Mutations in an antibody Fv modelled against a bacterial four-helix bundle protein

The target is a four-helix bundle protein from bacteria: MGEINRDIYERCVRFSEVAVAVLRKLKPDYIDRVLIVQLVRSATSVGANMMEASESVSKRDFVNRLSIALKEAKESRYWIKLLAVTHSEVESLLVESDEIVKILATIKRRYLLATQV

Starting Fv, numbered sequentially along each chain: VH: QVQLVQSGAEVKKPGASVKVSCKASGYISTFSAISWVRQAPGQGIEWMGWITFKVPFTNYAQKVQGRVTMTTDRSTSTAYMDLRSLRSDDTAVYYCARSDLGSEEGGTASPGMDVWGQGTTVTVSS VL: DVVMTQSPLSLPVTLGQPASISCRSSQSDEDIDLMYGLNWFQQRPGQSPRRLIYKGSNRASGVPDRFSGSGSGTDFTLKISRVEAEDVGFYYCMQFGIVPDTFGGGTKVEIK

Predicted starting complex, target first:
Amino acid sequence: MGEINRDIYERCVRFSEVAVAVLRKLKPDYIDRVLIVQLVRSATSVGANMMEASESVSKRDFVNRLSIALKEAKESRYWIKLLAVTHSEVESLLVESDEIVKILATIKRRYLLATQV
Amino acid sequence: QVQLVQSGAEVKKPGASVKVSCKASGYISTFSAISWVRQAPGQGIEWMGWITFKVPFTNYAQKVQGRVTMTTDRSTSTAYMDLRSLRSDDTAVYYCARSDLGSEEGGTASPGMDVWGQGTTVTVSS
Amino acid sequence: DVVMTQSPLSLPVTLGQPASISCRSSQSDEDIDLMYGLNWFQQRPGQSPRRLIYKGSNRASGVPDRFSGSGSGTDFTLKISRVEAEDVGFYYCMQFGIVPDTFGGGTKVEIK
């Protein structure tokens, strides 16, 4: 049995890794290459910001990092939607990006009014 | 397999305090939280608040704000709910429930209260 | 706070017949899909609640396929296709997304 990853920041890092792996295998046309560059930047930013959020020591820093990760997840979803028009290989990324957006939005909403103990 | 085990029943007089414990077995992730709810006899379920483990954040229901304190002990994976200035209408079964916002095995998230403690009956009577 | 209104409050059902429970939220949210955090719980007499449905339509592990959930926006439904004796108890919806987490008032399912 492999170790089960149940932490959202680790899921976001994995999303970044899987996105890069999927994109390396595409056979893109000229326009797709522009979209891939945008997606690589946004997808890796999701993981990077969630990794930073997991190490935050203050509510302000945590919510800031989470907000950036959420913004980048929404941007990633948009680029994936555009690529999916011609590359069905990215449809699993679309599903995962949508899940991450929903999870991060829920966490952000719950934490905005929370009090640090 | 995660289980939540709560402390035993309590009988209290008005004005006293009660502290209920909730021990989690199994993995506690960065965003795991324990929600506390209560159910008065013959009544529905009322949310009281929640607390996270790693960097503890809390929210309390307005009805109990000022009388409740929720804490955690990460070394024992235990959450606590301390309710002060008890009144007769605080008589209820108190439940803890795990809230998990992350992924689960099988690739989908399952937001909400997935695992429940057995309940702790608190009776407040003169 | 998001108010979750259940109907009916009491649901007497003949064994083997279907049951349907409605839950409505008092508001929607531009950023939070309430369906994503919509849970249904069963509480048998004398027991803790157990989750039946999450994300509005996903059955929790070990829940019989006679239970199903559906809905969108602010309107959500739990259905039991054929009620069995073990289904007696209270059923609650809950929204999980907009703090505070709020439960419906409950529906008592009983065999008539």
């Amino acid at each position: 049995m492999g170790e089960i990853n149940r932490d959202i920041y680790e899921r976001c890092v994995r999303f970044s890794e899987v996105a890069v792996a999927v994109l390396r295998k595409l056979k893109p046309d000229y326009i797709d290459r522009v979209l891939i560059v945008q997606l690589v930047r946004s997808a890796t930013s999701v993981g990077a910001n969630m990794m930073e959020a997991s190490e935050s020591v203050s509510k302000r820093d945590f919510v800031n990092r989470l907000s950036i990760a959420l913004k980048e997840a929404k941007e990633s979803r948009y680029w994936i939607k555009l690529l999916a028009v011609t590359h069905s290989e990215v449809e699993s990324l679309l599903v995962e990006s949508d899940e991450i957006v929903k999870i991060l939005a829920t966490i952000k909403r719950r934490y905005l009014l929370a009090t640090q103990v | 397999q995660v289980q939540l085990v709560q402390s035993g029943a309590e009988v209290k007089k008005p004005g006293a305090s009660v502290k209920v414990s909730c021990k989690a077995s199994g993995y506690i992730s960065t965003f795991s939280a324990i929600s506390w709810v209560r159910q008065a006899p013959g009544q529905g379920i009322e949310w009281m608040g929640w607390i996270t483990f790693k960097v503890p954040f809390t929210n309390y229901a307005q009805k109990v704000q000022g009388r409740v304190t929720m804490t955690t002990d990460r070394s024992t994976s235990t959450a606590y709910m301390d309710l002060r200035s008890l009144r007769s209408d605080d008589t209820a079964v108190y439940y803890c429930a795990r809230s998990d916002l992350g992924s689960e095995e099988g690739g989908t998230a399952s937001p909400g209260m997935d695992v429940w403690g057995q309940g702790t009956t608190v009776t407040v009577s003169s | 706070d998001v108010v979750m209104t259940q109907s009916p409050l009491s649901l007497p059902v003949t064994l083997g017949q279907p049951a349907s429970i409605s839950c409505r939220s008092s508001q929607s949210d531009e950023d939070i899909d309430l369906m994503y955090g919509l849970n249904w719980f069963q509480q048998r007499p004398g027991q803790s609640p157990r989750r039946l449905i999450y994300k509005g339509s996903n059955r929790a592990s070990g829940v019989p396929d006679r239970f199903s959930g559906s809905g969108s926006g602010t309107d959500f439904t739990l259905k039991i296709s054929r009620v069995e004796a073990e289904d007696v108890g209270f059923y609650y919806c809950m929204q999980f997304g907009i703090v505070p987490d709020t439960f419906g008032g409950g529906t008592k399912v009983e065999i008539k």

Structures and outcomes are computed rather than measured, with every verdict on binding taken from a predicted score for the interface.

1. Heavy E105G and G106S alter neighbouring CDR-H3 residues, neither in steady contact with the target. The candidate scores level with the starting design, which remains the incumbent. Gly105 and Ser106 also form no lasting contact, which may explain the tie, although heavy Tyr27 now rests against target Arg6.

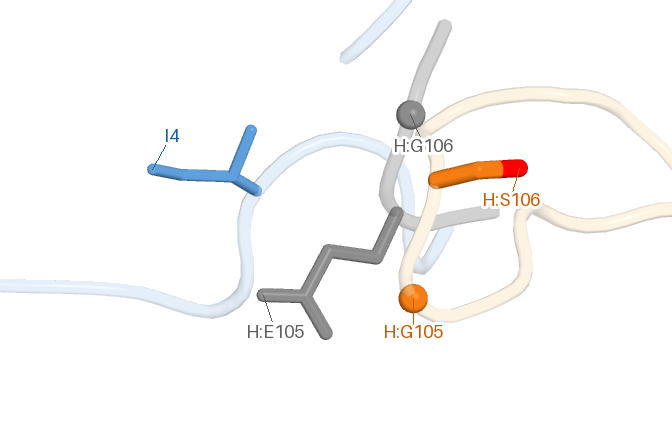
Heavy E105G and G106S near target Ile4, with old side chains in gray, new ones in orange and target residues in blue. These views use one predicted model apiece and draw its polar contacts as dashes; only those that persist from model to model count as bonds in the text.

2. Heavy G102E is paired with light Y36Q. Gly102 in CDR-H3 grazes target Arg6 and Ile8, while Tyr36 in CDR-L1 hydrogen-bonds to target Glu99 and lies against Glu99, Lys102 and Ile103. The modelled interface deteriorates sharply. The Fv can no longer be placed reliably, so its new contacts are unknown. Loss of the tyrosine ring and hydroxyl is a plausible cause, but the added glutamate may contribute.

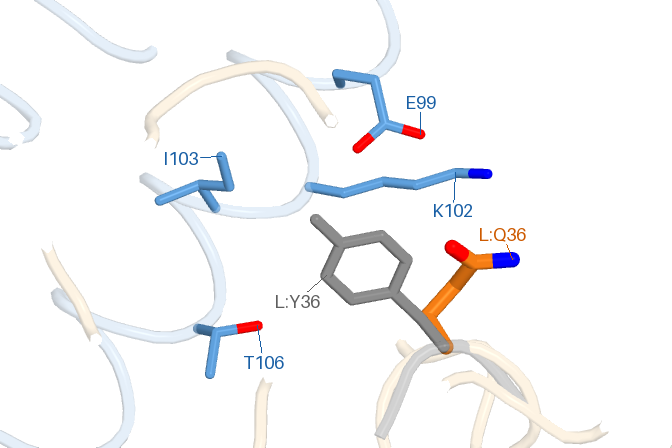
Light Y36Q, superimposed on the earlier design's pose, with target Glu99, Lys102, Ile103 and Thr106.

3. Heavy G107D puts an acid in place of a CDR-H3 glycine that lightly touches target Arg11. The score is essentially unchanged, and the incumbent stands. Asp107 makes the same marginal contact and forms no salt bridge, so the opposite charges apparently gain little from their proximity.

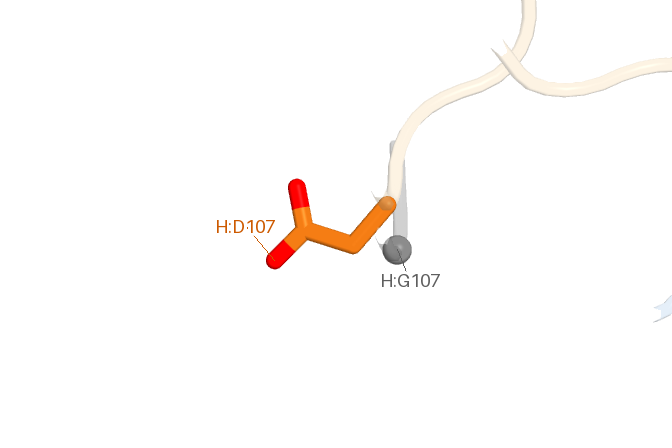
Heavy G107D, with no target residue near enough to be drawn.

4. Heavy T108S removes a methyl group from a CDR-H3 residue at the fringe of target Arg11 and Glu99. No real change in affinity is expected, and the mutation is not kept. Ser108 still brushes Arg11, and light Tyr36 loses its packing with target Ile103. Neither the methyl group nor that contact seems decisive here.

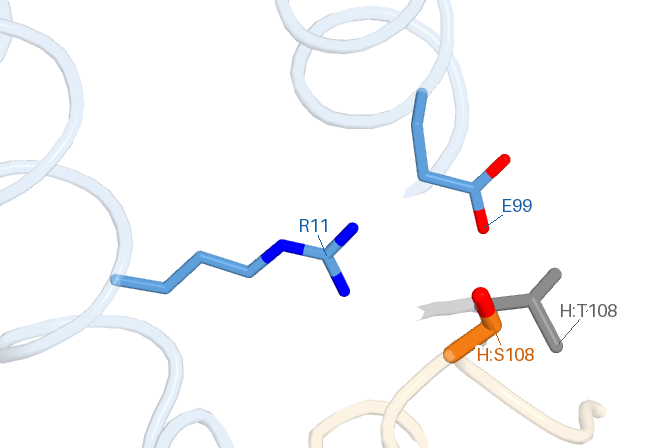
Heavy T108S with target Arg11 and Glu99.

5. Heavy F57L is combined with heavy G106S. Phe57 in CDR-H2 sits among target Lys59, Tyr111, Ala114 and Gln116, whereas Gly106 has no steady partner. This candidate scores above the incumbent and replaces it, carrying both mutations forward. Leu57 keeps the same neighbours and Ser106 stays unengaged, while heavy Thr52 gains packing with target Tyr111, and heavy Val55 with target Val57 and Ser58. A smaller hydrophobic side chain may let CDR-H2 settle closer, although the effect of F57L is not isolated.

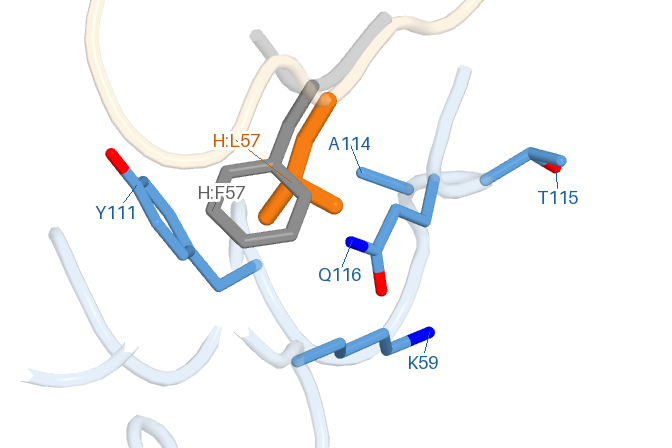
Heavy F57L among target Lys59, Tyr111, Ala114, Thr115 and Gln116.

6. Heavy G102R accompanies light F96W. Gly102 skims target Arg6 and Ile8, and Phe96 in CDR-L3 lies against target Arg110. By the score, the pair is inferior to the incumbent. Arg102 only just reaches target Arg6 and Asp7, while Trp96 covers Thr106 as well as Arg110. Heavy Val55 gains target Gln116, but heavy Thr30 loses its hydrogen bond to target Asp7 and its packing with Tyr9, and heavy Phe31 leaves target Ile107. Added bulk at either site may displace CDR-H1.

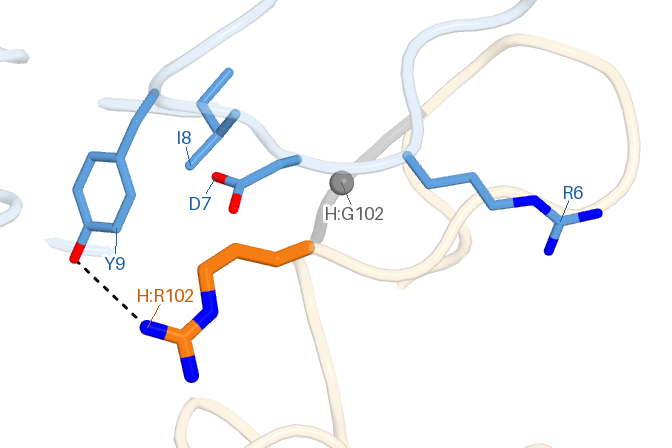
Heavy G102R with target Arg6, Asp7, Ile8 and Tyr9.

7. Heavy Y27Q and L57N introduce amides where Tyr27 in CDR-H1 contacts target Asn5 and where Leu57 meets target Lys59, Tyr111, Ala114 and Gln116. Together they are expected to reduce affinity greatly. Gln27 scarcely reaches Asn5, and Asn57 retains only Tyr111. That target tyrosine gains hydrogen bonds with heavy Thr52 and the heavy Lys54 backbone but loses packing with heavy Phe31 and Trp50. Polar contacts seem a poor exchange for hydrophobic enclosure here, though either mutation could be responsible.

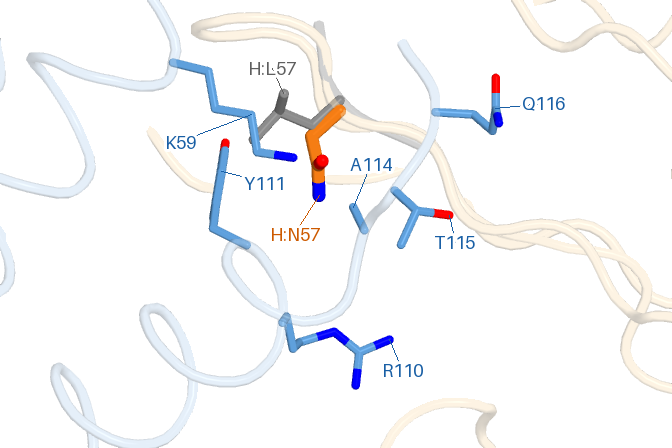
Heavy L57N with target Lys59, Arg110, Tyr111, Ala114, Thr115 and Gln116.

8. Light M35F replaces a CDR-L1 methionine that has no consistent target contact. The modelled interface improves, and the candidate becomes the incumbent. Phe35 does not engage the target either, but nearby light Asp33 now packs against target Lys102. Meanwhile, heavy Thr30 loses its hydrogen bond to target Asp7, and heavy Leu101 its contact with target Thr106. The ring may help position CDR-L1, but the contacts alone do not explain the gain.

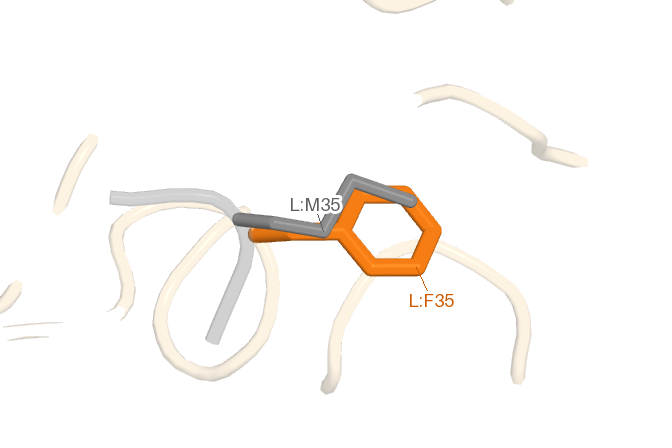
Light M35F, with no target residue close enough to appear.

9. Light Y36N shortens the side chain that lies across target Glu99, Lys102 and Ile103. The candidate scores far below the incumbent. No dependable binding arrangement emerges, as with candidate 2, but this time the tyrosine mutation stands alone. A small amide probably cannot replace the broad surface that the ring presents to this helix.

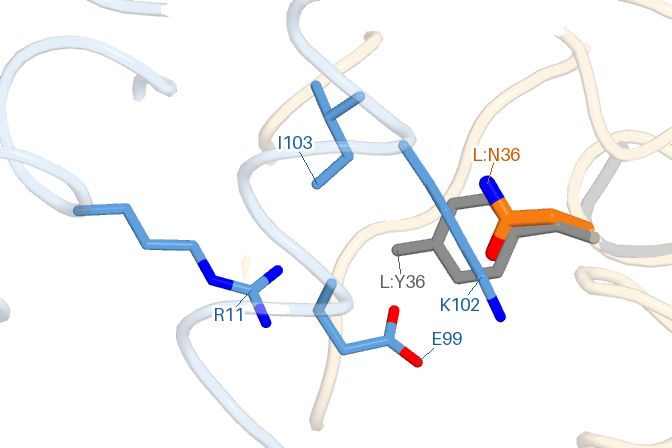
Light Y36N with target Arg11, Glu99, Lys102 and Ile103.

10. Light D33Q neutralizes a CDR-L1 aspartate that rests against target Lys102 and forms a salt bridge with it. Predicted affinity falls steeply. Gln33 has no stable partner, and light Asp31 also loses its salt bridge to target Arg109, although light Ile32 picks up target Thr106. The charge pair at Lys102 appears to help align the wider loop.

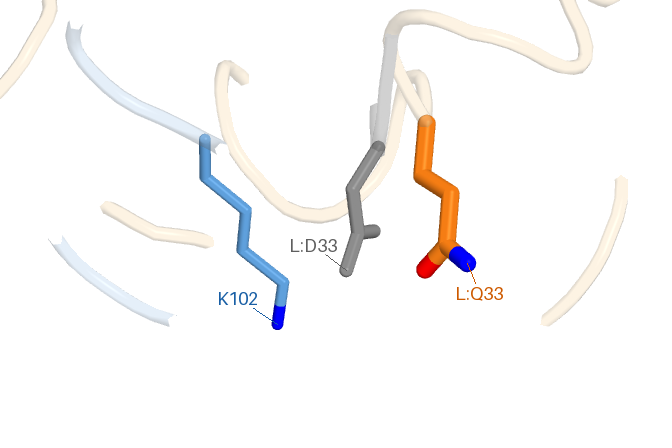
Light D33Q with target Lys102.

11. Heavy F31I comes with heavy S103Q. Phe31 in CDR-H1 occupies a hydrophobic patch of target Ile8, Tyr9, Phe62 and Ile107, and Ser103 in CDR-H3 hydrogen-bonds to the backbone of target Arg6. The score is about the same, so neither mutation is adopted. Ile31 preserves those packing partners, while Gln103 lacks the hydrogen bond and merely brushes target Asn5, Arg6 and Asp7. The patch seems to accept an aliphatic residue, though opposing effects could be cancelling.

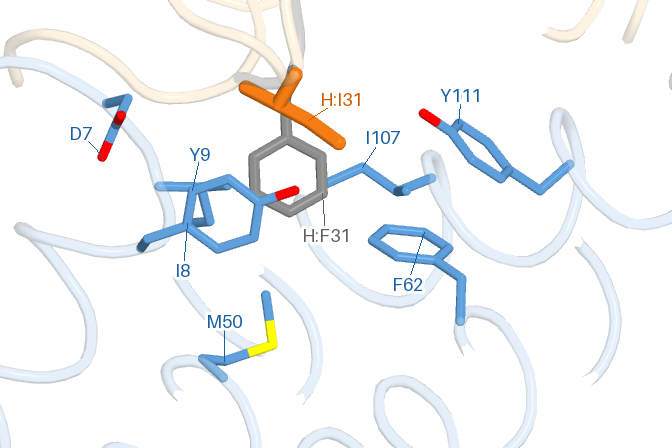
Heavy F31I with target Asp7, Ile8, Tyr9, Met50, Phe62, Ile107 and Tyr111.

12. Heavy F31I is now paired with heavy E105G. Phe31 contacts the same hydrophobic patch, and Glu105 grazes target Ile4, Asn5 and Arg6. The candidate is superior by the score, and both mutations pass into the incumbent. Ile31 meets target Ile8, Tyr9 and Phe62 but not Ile107, and Gly105 keeps a faint contact with Asn5. No new contact accounts for the gain. Each mutation has appeared in a neutral pair, so the benefit may depend on their combination or on context, such as retaining heavy Ser103.

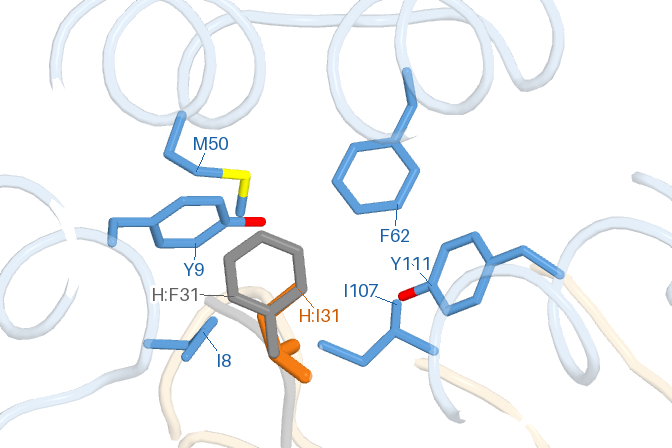
Heavy F31I with target Ile8, Tyr9, Met50, Phe62, Ile107 and Tyr111.

13. Heavy S29F and light I98P change peripheral residues: Ser29 in CDR-H1 just reaches target Asp7, and Ile98 in CDR-L3 just reaches target Arg109. The modelled interface deteriorates. Phe29 finds no steady partner, and Pro98 skims Arg109 and Arg110. Light Ile32 gains target Thr106 and the light Gly97 backbone hydrogen-bonds to target Arg110, so the contacts give no clear explanation. An unpartnered ring or a proline-constrained loop may carry the cost.

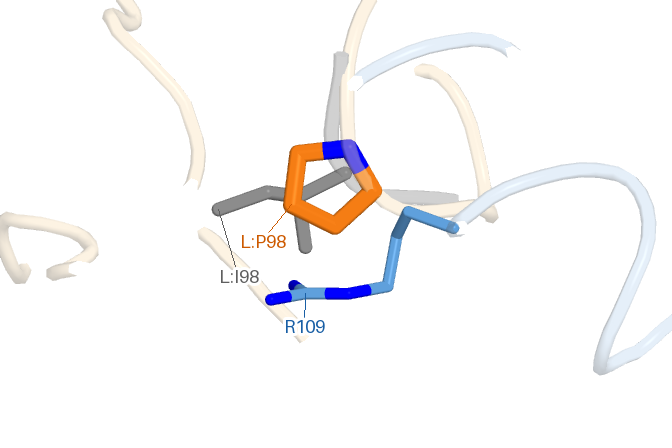
Light I98P with target Arg109.

14. Heavy G107D is combined with light F35R. Gly107 now lies at the edge of target Ile4 and Asn5, and Phe35 has no persistent target contact. The result scores far below the incumbent. Asp107 is unengaged, while Arg35 brings a positive charge close to target Lys102. Repulsion is the likelier explanation, since G107D alone is neutral in candidate 3, albeit in an earlier background.

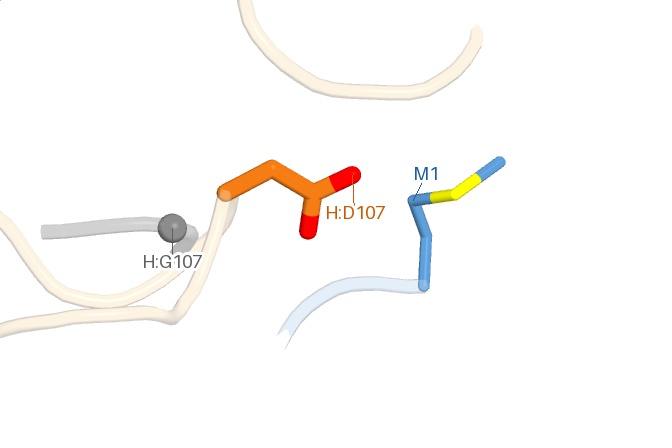
Heavy G107D with target Met1, the old binder superimposed on the new pose.

15. Heavy L57F restores the starting phenylalanine, alongside heavy G107N. Leu57 contacts target Lys59, Tyr111, Ala114 and Gln116, and Gly107 lightly touches target Ile4 and Asn5. The pair is expected to reduce affinity. Phe57 keeps the same partners and Asn107 has no steady one, while new hydrogen bonds join the heavy Gly102 backbone to target Arg11 and heavy Thr108 to target Asn5. These contacts do not explain the decline. A better fit for leucine would agree with candidate 5, but neither comparison isolates it.

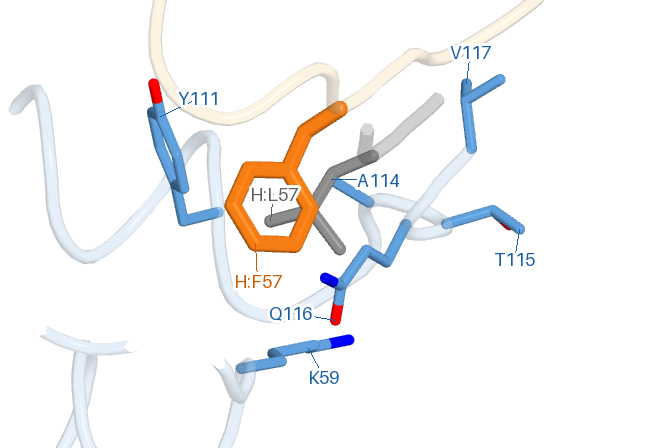
Heavy L57F with target Lys59, Tyr111 and Ala114 through Val117.

16. Light F96T exchanges the ring lying against target Arg110 for a small polar side chain. The candidate is greatly inferior by the score. Thr96 makes a backbone hydrogen bond to Arg110, and the Fv shifts. New packing appears at target Thr106, Leu113 and Ala114, but light Ile32 leaves target Ala105, light Asp33 loses its salt bridge to Lys102, and light Tyr36 its hydrogen bond to Glu99. The ring probably supports the orientation in which CDR-L1 engages the helix.

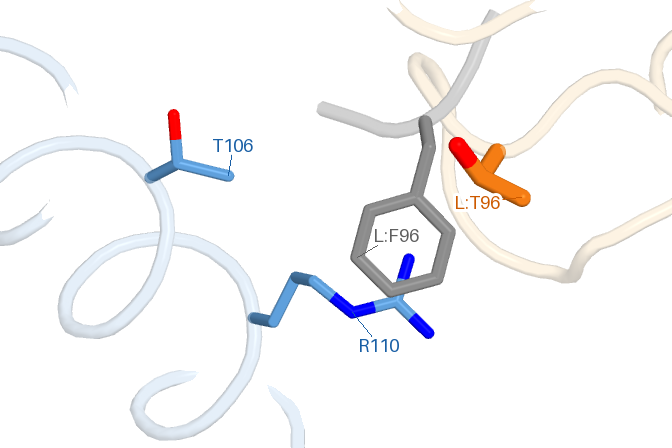
Light F96T with target Thr106 and Arg110.

17. Heavy S106P is paired with light I98V. Ser106 has no regular target partner, and Ile98 grazes target Arg109. This candidate scores below the incumbent. Pro106 marginally contacts target Glu3, and Val98 remains at the edge of Arg109. The contacts reveal little; restriction of the CDR-H3 backbone or lost bulk in CDR-L3 could be responsible.

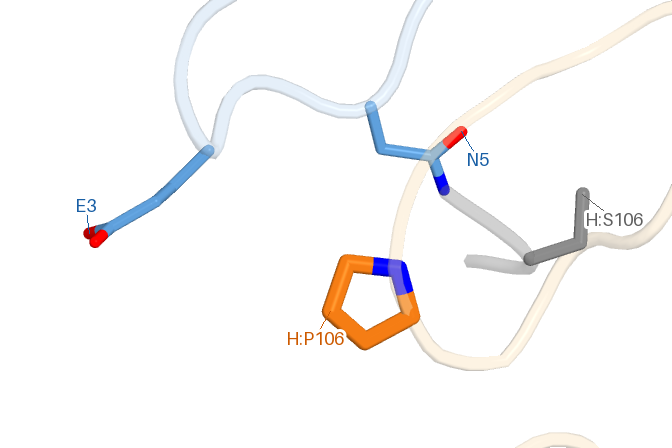
Heavy S106P with target Glu3 and Asn5.

The best design overall is candidate 12, which carries heavy F31I, F57L, E105G and G106S with light M35F. It scores far above the starting design, and its interface is predicted with confidence.

Final Fv: VH: QVQLVQSGAEVKKPGASVKVSCKASGYISTISAISWVRQAPGQGIEWMGWITFKVPLTNYAQKVQGRVTMTTDRSTSTAYMDLRSLRSDDTAVYYCARSDLGSEGSGTASPGMDVWGQGTTVTVSS VL: DVVMTQSPLSLPVTLGQPASISCRSSQSDEDIDLFYGLNWFQQRPGQSPRRLIYKGSNRASGVPDRFSGSGSGTDFTLKISRVEAEDVGFYYCMQFGIVPDTFGGGTKVEIK

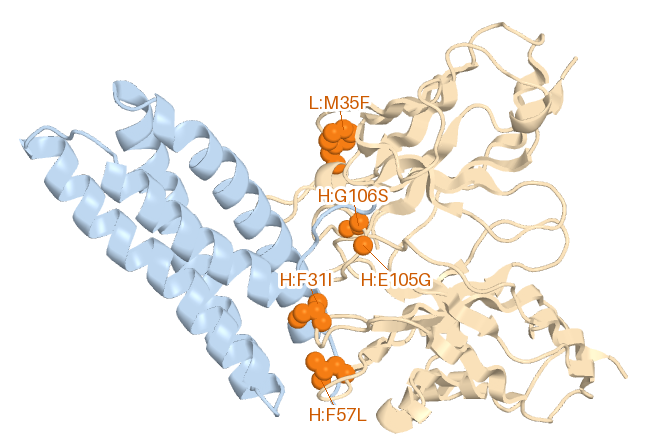
The whole final complex, with the target in pale blue, the binder in pale orange and side chains that differ from the start as orange spheres.

The predictions favor a light chain that complements the charges along the target helix from Glu99 to Arg110. Light Asp29 and Asp31 pair with target Arg109, light Asp33 with Lys102, light Asp101 with Arg110, and light Lys55 with Glu99. Of these, only Asp33 is tested directly, and its acid is strongly preferred to glutamine. Single mutations also support aromatic rings at light Tyr36, across target Glu99, Lys102 and Ile103, and at light Phe96, against Arg110. Phenylalanine at light position 35 appears to help indirectly.

On the heavy chain, the favored design uses medium-sized hydrophobic residues: Ile31 against target Ile8, Tyr9 and Phe62, and Leu57 among target Lys59, Tyr111, Ala114 and Gln116, though both preferences rest on paired mutations. Heavy Trp50 and Thr52 add packing at target Tyr111, heavy Leu101 covers target Ile107, and the CDR-H2 backbone hydrogen-bonds to that of target Thr115 and Val117. Heavy positions 105 to 108 contribute little direct contact and tolerate several small changes.

The predictions argue against amides at light positions 33 and 36 and a small polar residue at light 96. With less certainty, because the mutations come in pairs, they also disfavor a positive charge near target Lys102, a polar residue at heavy 57, large charged residues at heavy 102, and proline at heavy 106 or light 98.